User: The target is the glycoside hydrolase family 5 domain-containing protein from uncultured Victivallis sp., with this sequence: MIESNESDRPQSFRYLSPLRMDNIIYKVHMYMPVSYTHQRHQGGDAIIAYPGMIEGEQWDKAKIRETLQPVRDFQLRHNAKIYVGEFSAIIWAPGAEKYLADCIDLFEEYGWDWTYHAFREWDGWSLEHEGEGPGKIRKSGDNPRKRLLLEAFRKNRK
The starting binder is an 87-residue minibinder: DLDDYWFVVEVGFEEEDGEISILLRLTFSRTKPLSAEATAPPGMTAEASVDNDDNTITVRLTFPADDEDLFLDPDNRPELELELTPQ

Here is the predicted structure of the unmutated complex.
Amino acid sequence: MIESNESDRPQSFRYLSPLRMDNIIYKVHMYMPVSYTHQRHQGGDAIIAYPGMIEGEQWDKAKIRETLQPVRDFQLRHNAKIYVGEFSAIIWAPGAEKYLADCIDLFEEYGWDWTYHAFREWDGWSLEHEGEGPGKIRKSGDNPRKRLLLEAFRKNRK
Amino acid sequence: DLDDYWFVVEVGFEEEDGEISILLRLTFSRTKPLSAEATAPPGMTAEASVDNDDNTITVRLTFPADDEDLFLDPDNRPELELELTPQ
């Protein structure tokens, strides 16, 4: 029941103090930087690559780690249970596989549970689709993003 | 008591008109209704509401943007009190 337009951004954790209860999971969504992960979703012509300069900053795994740091600090300070409820990059984003791999590496390093967004909600996020832009989406039974996620699932059985 | 409930917490923030709002959404695991009351510390305002049809609690905490540095300091941050009561 997560609204796709809600801002569950990692930086919001900077304001968060834990609730004083034991039965709590804290959810975060990772789509930063949004101009990259949502490129051309609503129109526009920009083609933005990862890794690379995005919104005037270098984005790579180190930048993703920096972006997630408020959540990691919260986790460590409060021994909190973290769940990444959504993360993704639109299928036509150059370097989407690398972006997803870097995210998963960090989630696994930090011991966070995670769910990819999404197999079935819209073809532009789908692991079973690929394409070059909003009207050029095609079904794909084997693509680098799907292979990455299936390999991550095999490693995450503990 | 709340031992039989599980909560998933989502946090967001907005900045508008010189104020910052922290938005909390708690989704709870049971259909047994809850009521919620938030008490703001000095310098904040707080609102809480519950939608028992969606098992969702929404809390909004608002403070002046000029005070942001205090609210970013986890050691000195003013804290909200949130009371949840099974119905």
Structures and binding changes alike are computed here, and nothing has been measured in a lab.
First candidate: F13->R. F13 sits on the binder's first strand and packs against the target's S12 and Y15. Does the variant bind the target more or less avidly than the current lead, the starting design?

Advisor: Equally avidly, by prediction, so the starting design stays in the lead. R13 still lies against the target's Y15 and adds a hydrogen bond to it, but its contact with S12 is gone. The gain and the loss may roughly cancel.

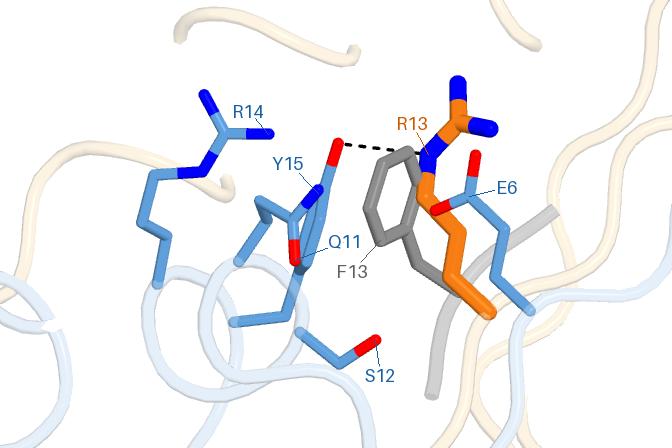
Close-up of F13->R, with the old side chain gray, the new one orange, and the target's E6, Q11, S12, R14 and Y15 blue. In every panel, a dashed line is a polar contact in that particular model; the text goes by what most predictions agree on, which may be fewer bonds.

User: Next, L2->T. L2 is in the loop at the binder's start and makes only slight contact with the target's M21 and N23. Weaker or stronger?

Advisor: Weaker, the model predicts, and the lead is unchanged. T2 has no clearly predicted position against the target. Threonine is smaller and more polar than leucine, so it probably offers M21 less greasy surface.

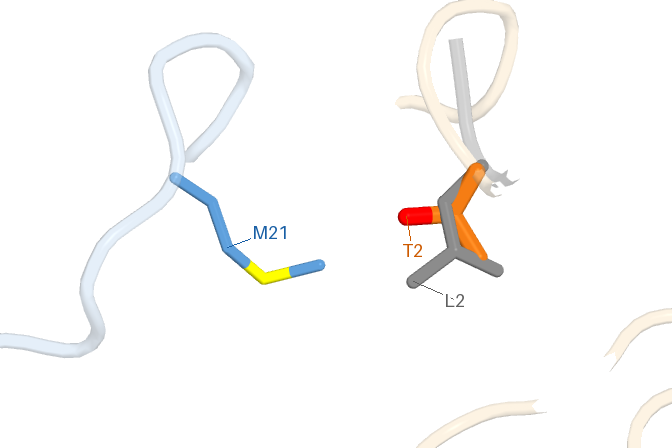
Close-up of L2->T, with the target's M21.

User: L84->M, then. L84, on the binder's sixth strand, also packs on the target's M21. After this replacement, how well does the binder bind?

Advisor: Probably less well than before, so L84 stays. The model can't settle where M84 goes, and the contact with M21 is no longer assured. Both side chains are hydrophobic and similar in size; methionine's greater flexibility may be what hurts.

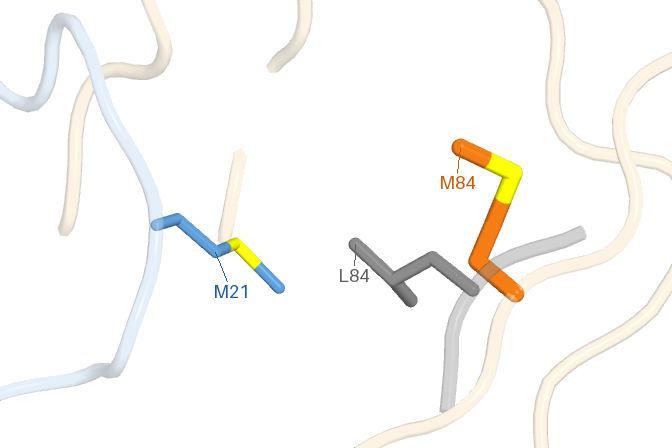
Close-up of L84->M, with the target's M21.

User: Back to position 13 with F13->H. The phenylalanine still touches the target's S12 and Y15. What would you expect this to do to the strength of binding, if anything?

Advisor: Probably strengthen it, and this variant becomes the current lead. H13 packs on the target's Q11, S12 and Y15 and hydrogen-bonds to S12, while its backbone bonds to R9 and S12. Elsewhere, the binder's I20 now reaches Y15. Histidine is both aromatic and polar, which seems to suit this mixed patch.

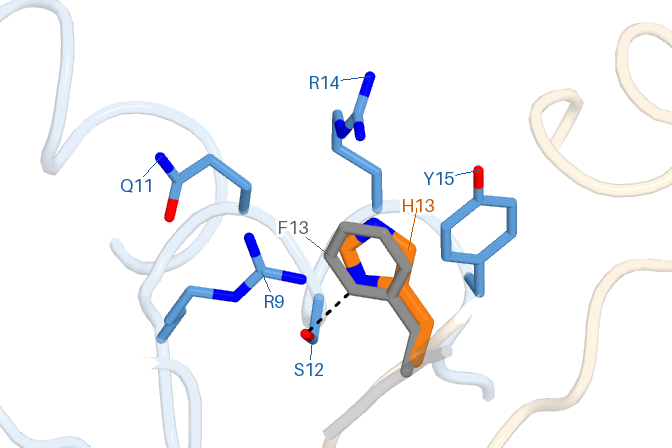
Close-up of F13->H, with the target's R9, Q11, S12, R14 and Y15.

User: With H13 in place, the next candidate is D3->S. D3 is in the opening loop, where its backbone hydrogen-bonds to the target's N23. More or less avidly than the current lead?

Advisor: More avidly, as predicted, and S3 is carried forward. The listed contact is the same as before, a backbone hydrogen bond to N23, so the contacts don't explain the gain. The replacement does remove a negative charge, which may matter.

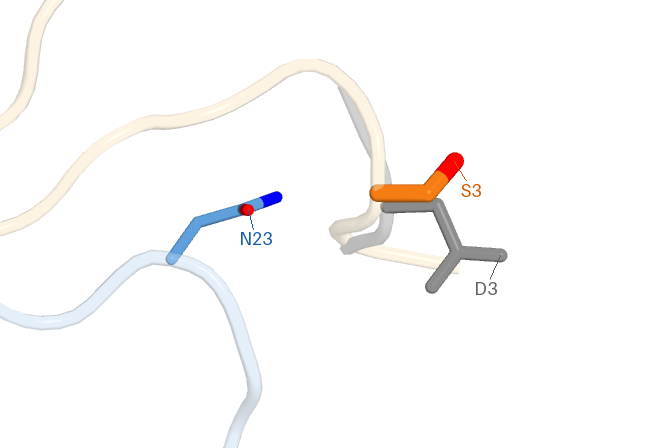
Close-up of D3->S, with the target's N23.

User: Now V11->R. V11, on strand 1, packs on the target's S12, F13 and L16, and its backbone pairs with that of D8. Is the binder weaker or stronger?

Advisor: Weaker, and by a wide margin in the prediction, so V11 is kept. No reliable placement emerges for R11. A long, charged side chain is probably a poor replacement for a small hydrophobic one beside F13 and L16.

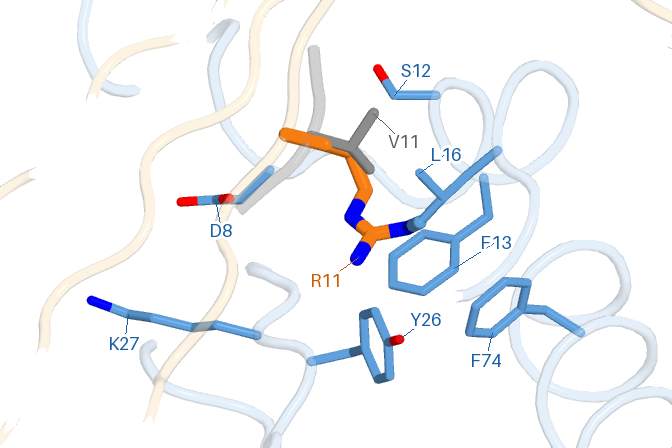
Close-up of V11->R, with the target's D8, S12, F13, L16, Y26, K27 and F74.

User: Two replacements together: W6->Q + H13->N. W6 packs on the target's N23 and I25; H13 packs on Q11, S12 and Y15, with hydrogen bonds to S12 and, through its backbone, to R9 and S12. How well does this candidate bind?

Advisor: Probably less well than before, and neither replacement is kept. Q6 bonds to the backbone of N23 but no longer touches I25. N13 keeps a bond to S12 and contact with Y15, but loses Q11 and the backbone bonds. Both positions give up an aromatic ring, and the pair can't show which loss matters more.

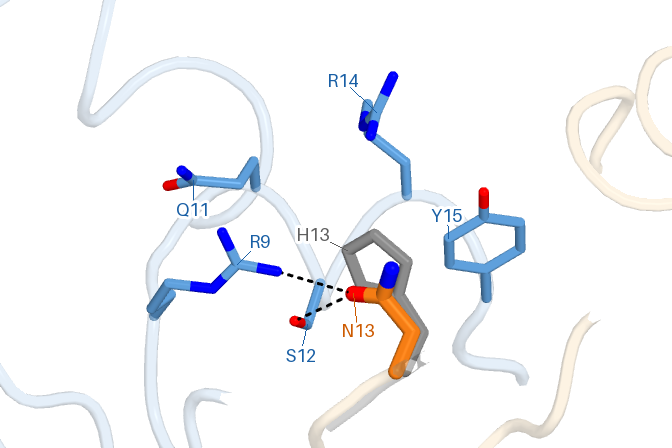
Close-up of H13->N, with the target's R9, Q11, S12, R14 and Y15.

User: I22->L next. I22 is on strand 2 and packs on the target's Y15. What should this do to binding, if anything?

Advisor: Probably strengthen it, and L22 joins the lead. The leucine stays on Y15 and also reaches the target's L16. Extra contact between hydrophobic side chains is a likely reason.

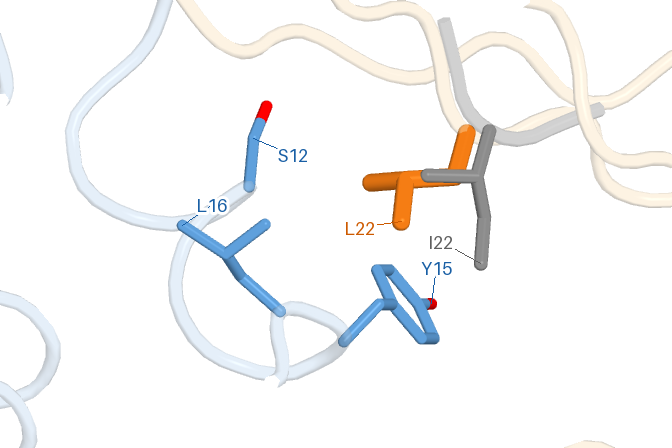
Close-up of I22->L, with the target's S12, Y15 and L16.

User: Another pair: E10->L + I20->V. E10, on strand 1, packs on the target's K27 and forms a salt bridge with it, though the like-charged D8 is close. I20, on strand 2, packs on Y15. Does the variant bind more or less avidly?

Advisor: Far less avidly, according to the prediction, so both original residues stay. L10 touches the target's D8, K27 and H29, and V20 still packs on Y15. Leucine can't form the salt bridge with K27, which may be the main cost, but the two replacements were not separated.

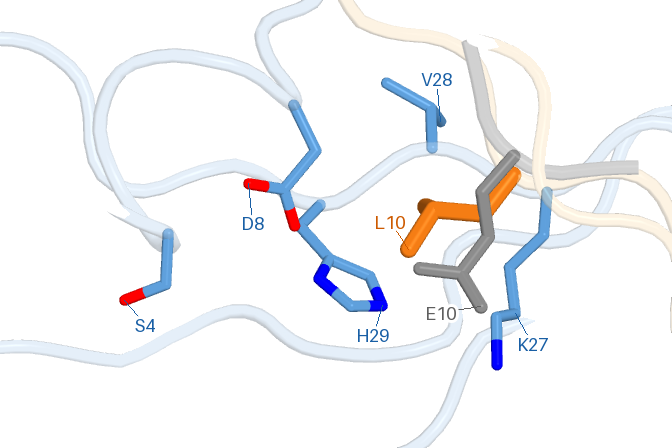
Close-up of E10->L, with the target's S4, D8, K27, V28 and H29.

User: E14->P. E14 is on strand 1 and hydrogen-bonds to the target's S7. Weaker or stronger?

Advisor: Much weaker, as modelled, and E14 remains. P14 only grazes the target's E6. Nearby, H13 loses its backbone bonds to R9 and S12, and I20 loses Y15. Proline is rigid and lacks a backbone N-H, so it probably disturbs the strand as well as removing the bond to S7.

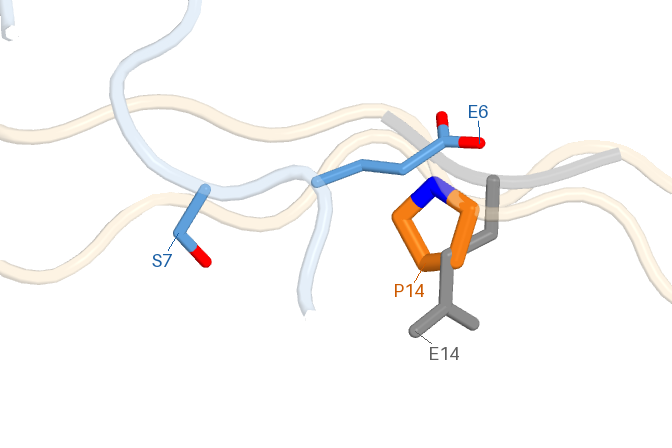
Close-up of E14->P, with the target's E6 and S7.

User: F7->M. F7, in the middle of strand 1, packs on the target's M21, and its backbone pairs with N23 and I25. After this replacement, how well does the binder bind?

Advisor: Probably far less well than before, so F7 stays. On paper M7 looks fine: it touches the target's L19, M21 and I24 and keeps the backbone pairing. The contacts don't account for the drop, though the loss of the aromatic ring may contribute.

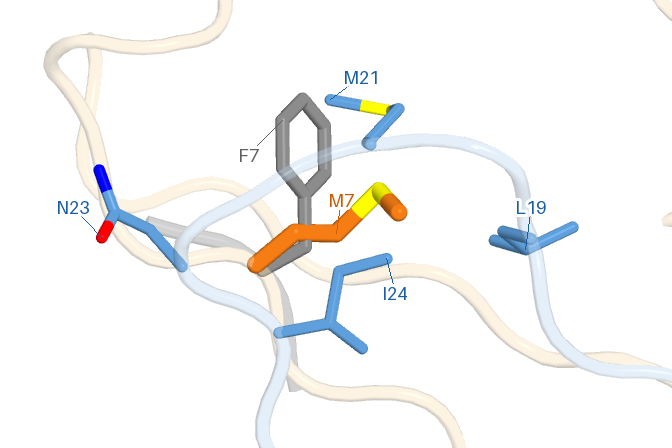
Close-up of F7->M, with the target's L19, M21, N23 and I24.

User: V8->I + F71->M. V8 is on strand 1 and packs on the target's K27; F71, on the binder's helix, only brushes R14 and Y15. What would you expect for the strength of binding?

Advisor: Probably an increase, and both replacements enter the lead. I8 still packs on K27, and M71 still makes only slight contact with R14 and Y15. H13 even loses its backbone bond to R9, so the contacts don't explain the gain, and it can't be assigned to either replacement alone.

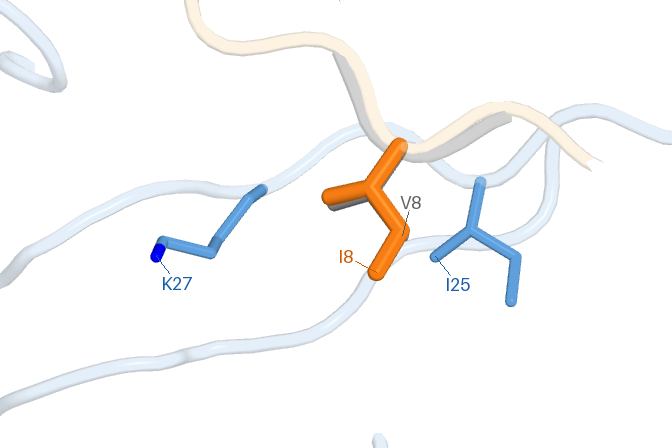
Close-up of V8->I, with the target's I25 and K27.

User: Position 7 again, with F7->H. The phenylalanine still packs on M21, with its backbone paired to N23 and I25. More or less avidly than the current lead?

Advisor: Less avidly, in the model's estimate, and F7 is kept. H7 holds the backbone pairing but leaves M21. Elsewhere, L2 also loses M21 and Y5 loses its backbone bond to N23, while W6 gains contact with the target's K81. Histidine is more polar than phenylalanine, and probably a poorer partner for M21.

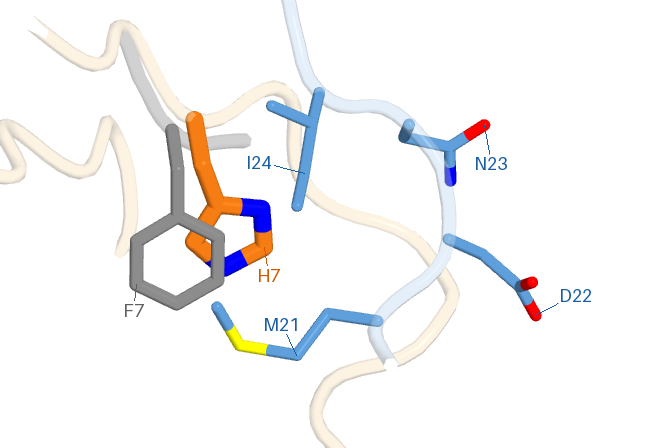
Close-up of F7->H, with the target's M21, D22, N23 and I24.

User: E79->Q. E79 is in a loop, where it packs on the target's S17 and forms a salt bridge with R20. Is this binder weaker or stronger?

Advisor: Weaker by a large margin, the prediction says, so E79 stays. Q79 hydrogen-bonds to S17 but, being uncharged, can't keep the salt bridge with R20. That is the likeliest cause, although L2 also loses M21 and L22 loses L16.

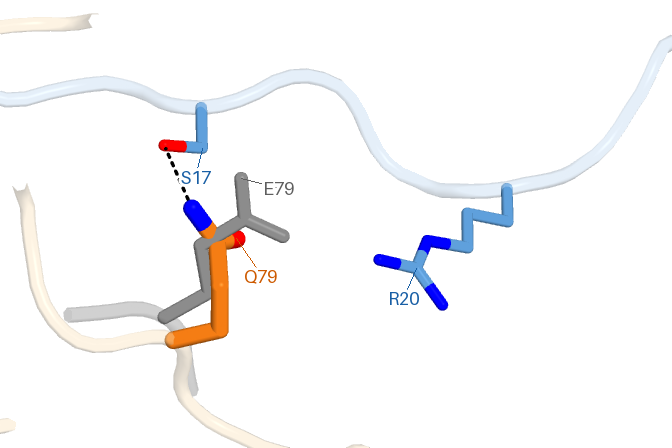
Close-up of E79->Q, with the target's S17 and R20.

User: F7->Y + L72->K. F7 has the same contacts with M21, N23 and I25 as before; L72, on the helix, packs on the target's R14 and Y15. How well does this one bind?

Advisor: Probably about as well as before, so the lead doesn't change. Y7 keeps every listed contact of F7. K72 still packs on R14 and Y15, although it brings a like charge close to R14. L2 loses M21, and R77 loses a bond to the backbone of Y15. Any separate effects of the two replacements are hidden.

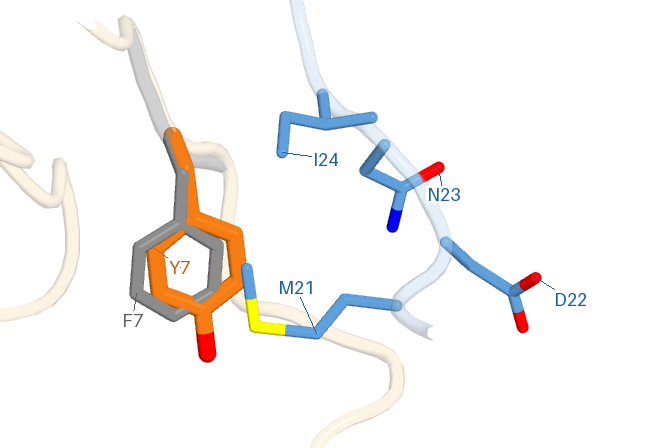
Close-up of F7->Y, with the target's M21, D22, N23 and I24.

User: D75->E. D75 sits in a loop and forms a salt bridge with the target's R77. What should this do to binding, if anything?

Advisor: Probably nothing, and D75 stays. E75 carries the same charge on a longer side chain, yet it only skims R77 and the salt bridge is gone. This suggests that the bridge contributes little to the predicted binding.

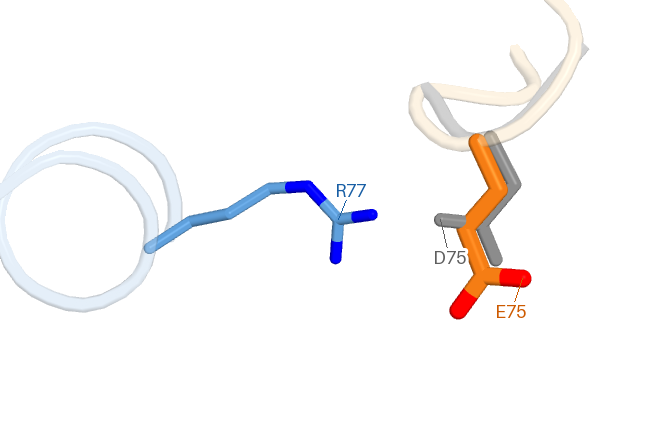
Close-up of D75->E, with the target's R77.

User: F7->W. F7 still packs on M21 and pairs through its backbone with N23 and I25. Does the variant bind more or less avidly?

Advisor: Less avidly, by prediction, so F7 remains. W7 packs on M21 and I24 and keeps the backbone pairing. However, L2 and L84 both lose M21, and L22 loses L16. The larger ring system may crowd its neighbors.

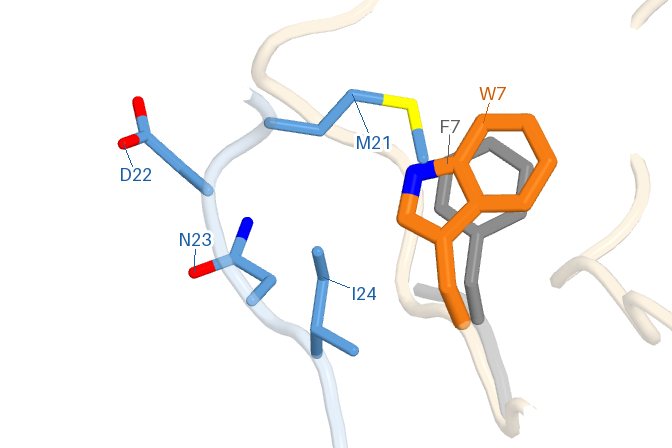
Close-up of F7->W, with the target's M21, D22, N23 and I24.

User: E79->L. E79 still packs on the target's S17 and bridges to R20. Weaker or stronger?

Advisor: Much weaker, as predicted, and E79 is kept. L79 has little more than a glancing contact with S17 and nothing to offer R20's positive charge. With Q79 also far worse, the negative charge looks important here.

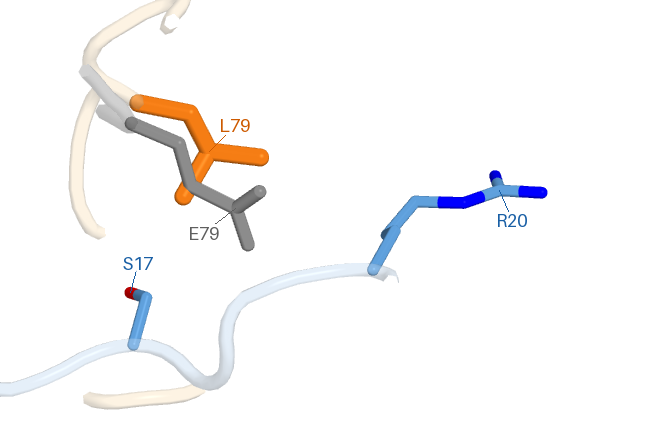
Close-up of E79->L, with the target's S17 and R20.

User: Which design is the best overall?

Advisor: The one carrying D3->S, V8->I, F13->H, I22->L and F71->M. It is predicted to bind far better than the starting design, with a confidently modelled interface.
Its sequence is: DLSDYWFIVEVGHEEEDGEISLLLRLTFSRTKPLSAEATAPPGMTAEASVDNDDNTITVRLTFPADDEDLMLDPDNRPELELELTPQ

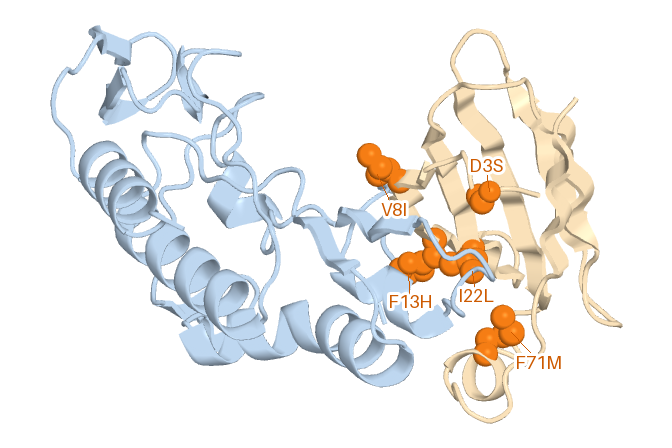
The whole final complex, with the target pale blue, the binder pale orange, and the side chains that differ from the start shown as orange spheres.

User: So what does this target want from a binder?

Advisor: The predictions favor a first strand that pairs with the target's N23, I25 and K27 through the backbones of F7 and V9. At position 7, keep phenylalanine: methionine, histidine and tryptophan all look worse, and tyrosine held level only alongside L72->K. Position 11 calls for a small hydrophobic residue beside S12, F13 and L16, not arginine. Position 13 favors histidine, which packs on Y15 and bonds to S12; phenylalanine and arginine rank lower, as does asparagine, though that was tested only together with W6->Q.

Around Y15 and L16, leucine at position 22 is favored over isoleucine. Near M21, keep the leucines at 2 and 84.

Charge matters most clearly at position 79, where glutamate faces R20 and both neutral replacements look far worse. Glutamate at 10 also seems worth keeping near K27, but its replacement was tested only as part of a pair. The D75 bridge to R77 appears dispensable. Avoid proline at 14, where it costs contacts along the strand.

Serine at 3 is favored over aspartate, and the pair I8 and M71 over V8 and F71, for reasons the contacts leave open.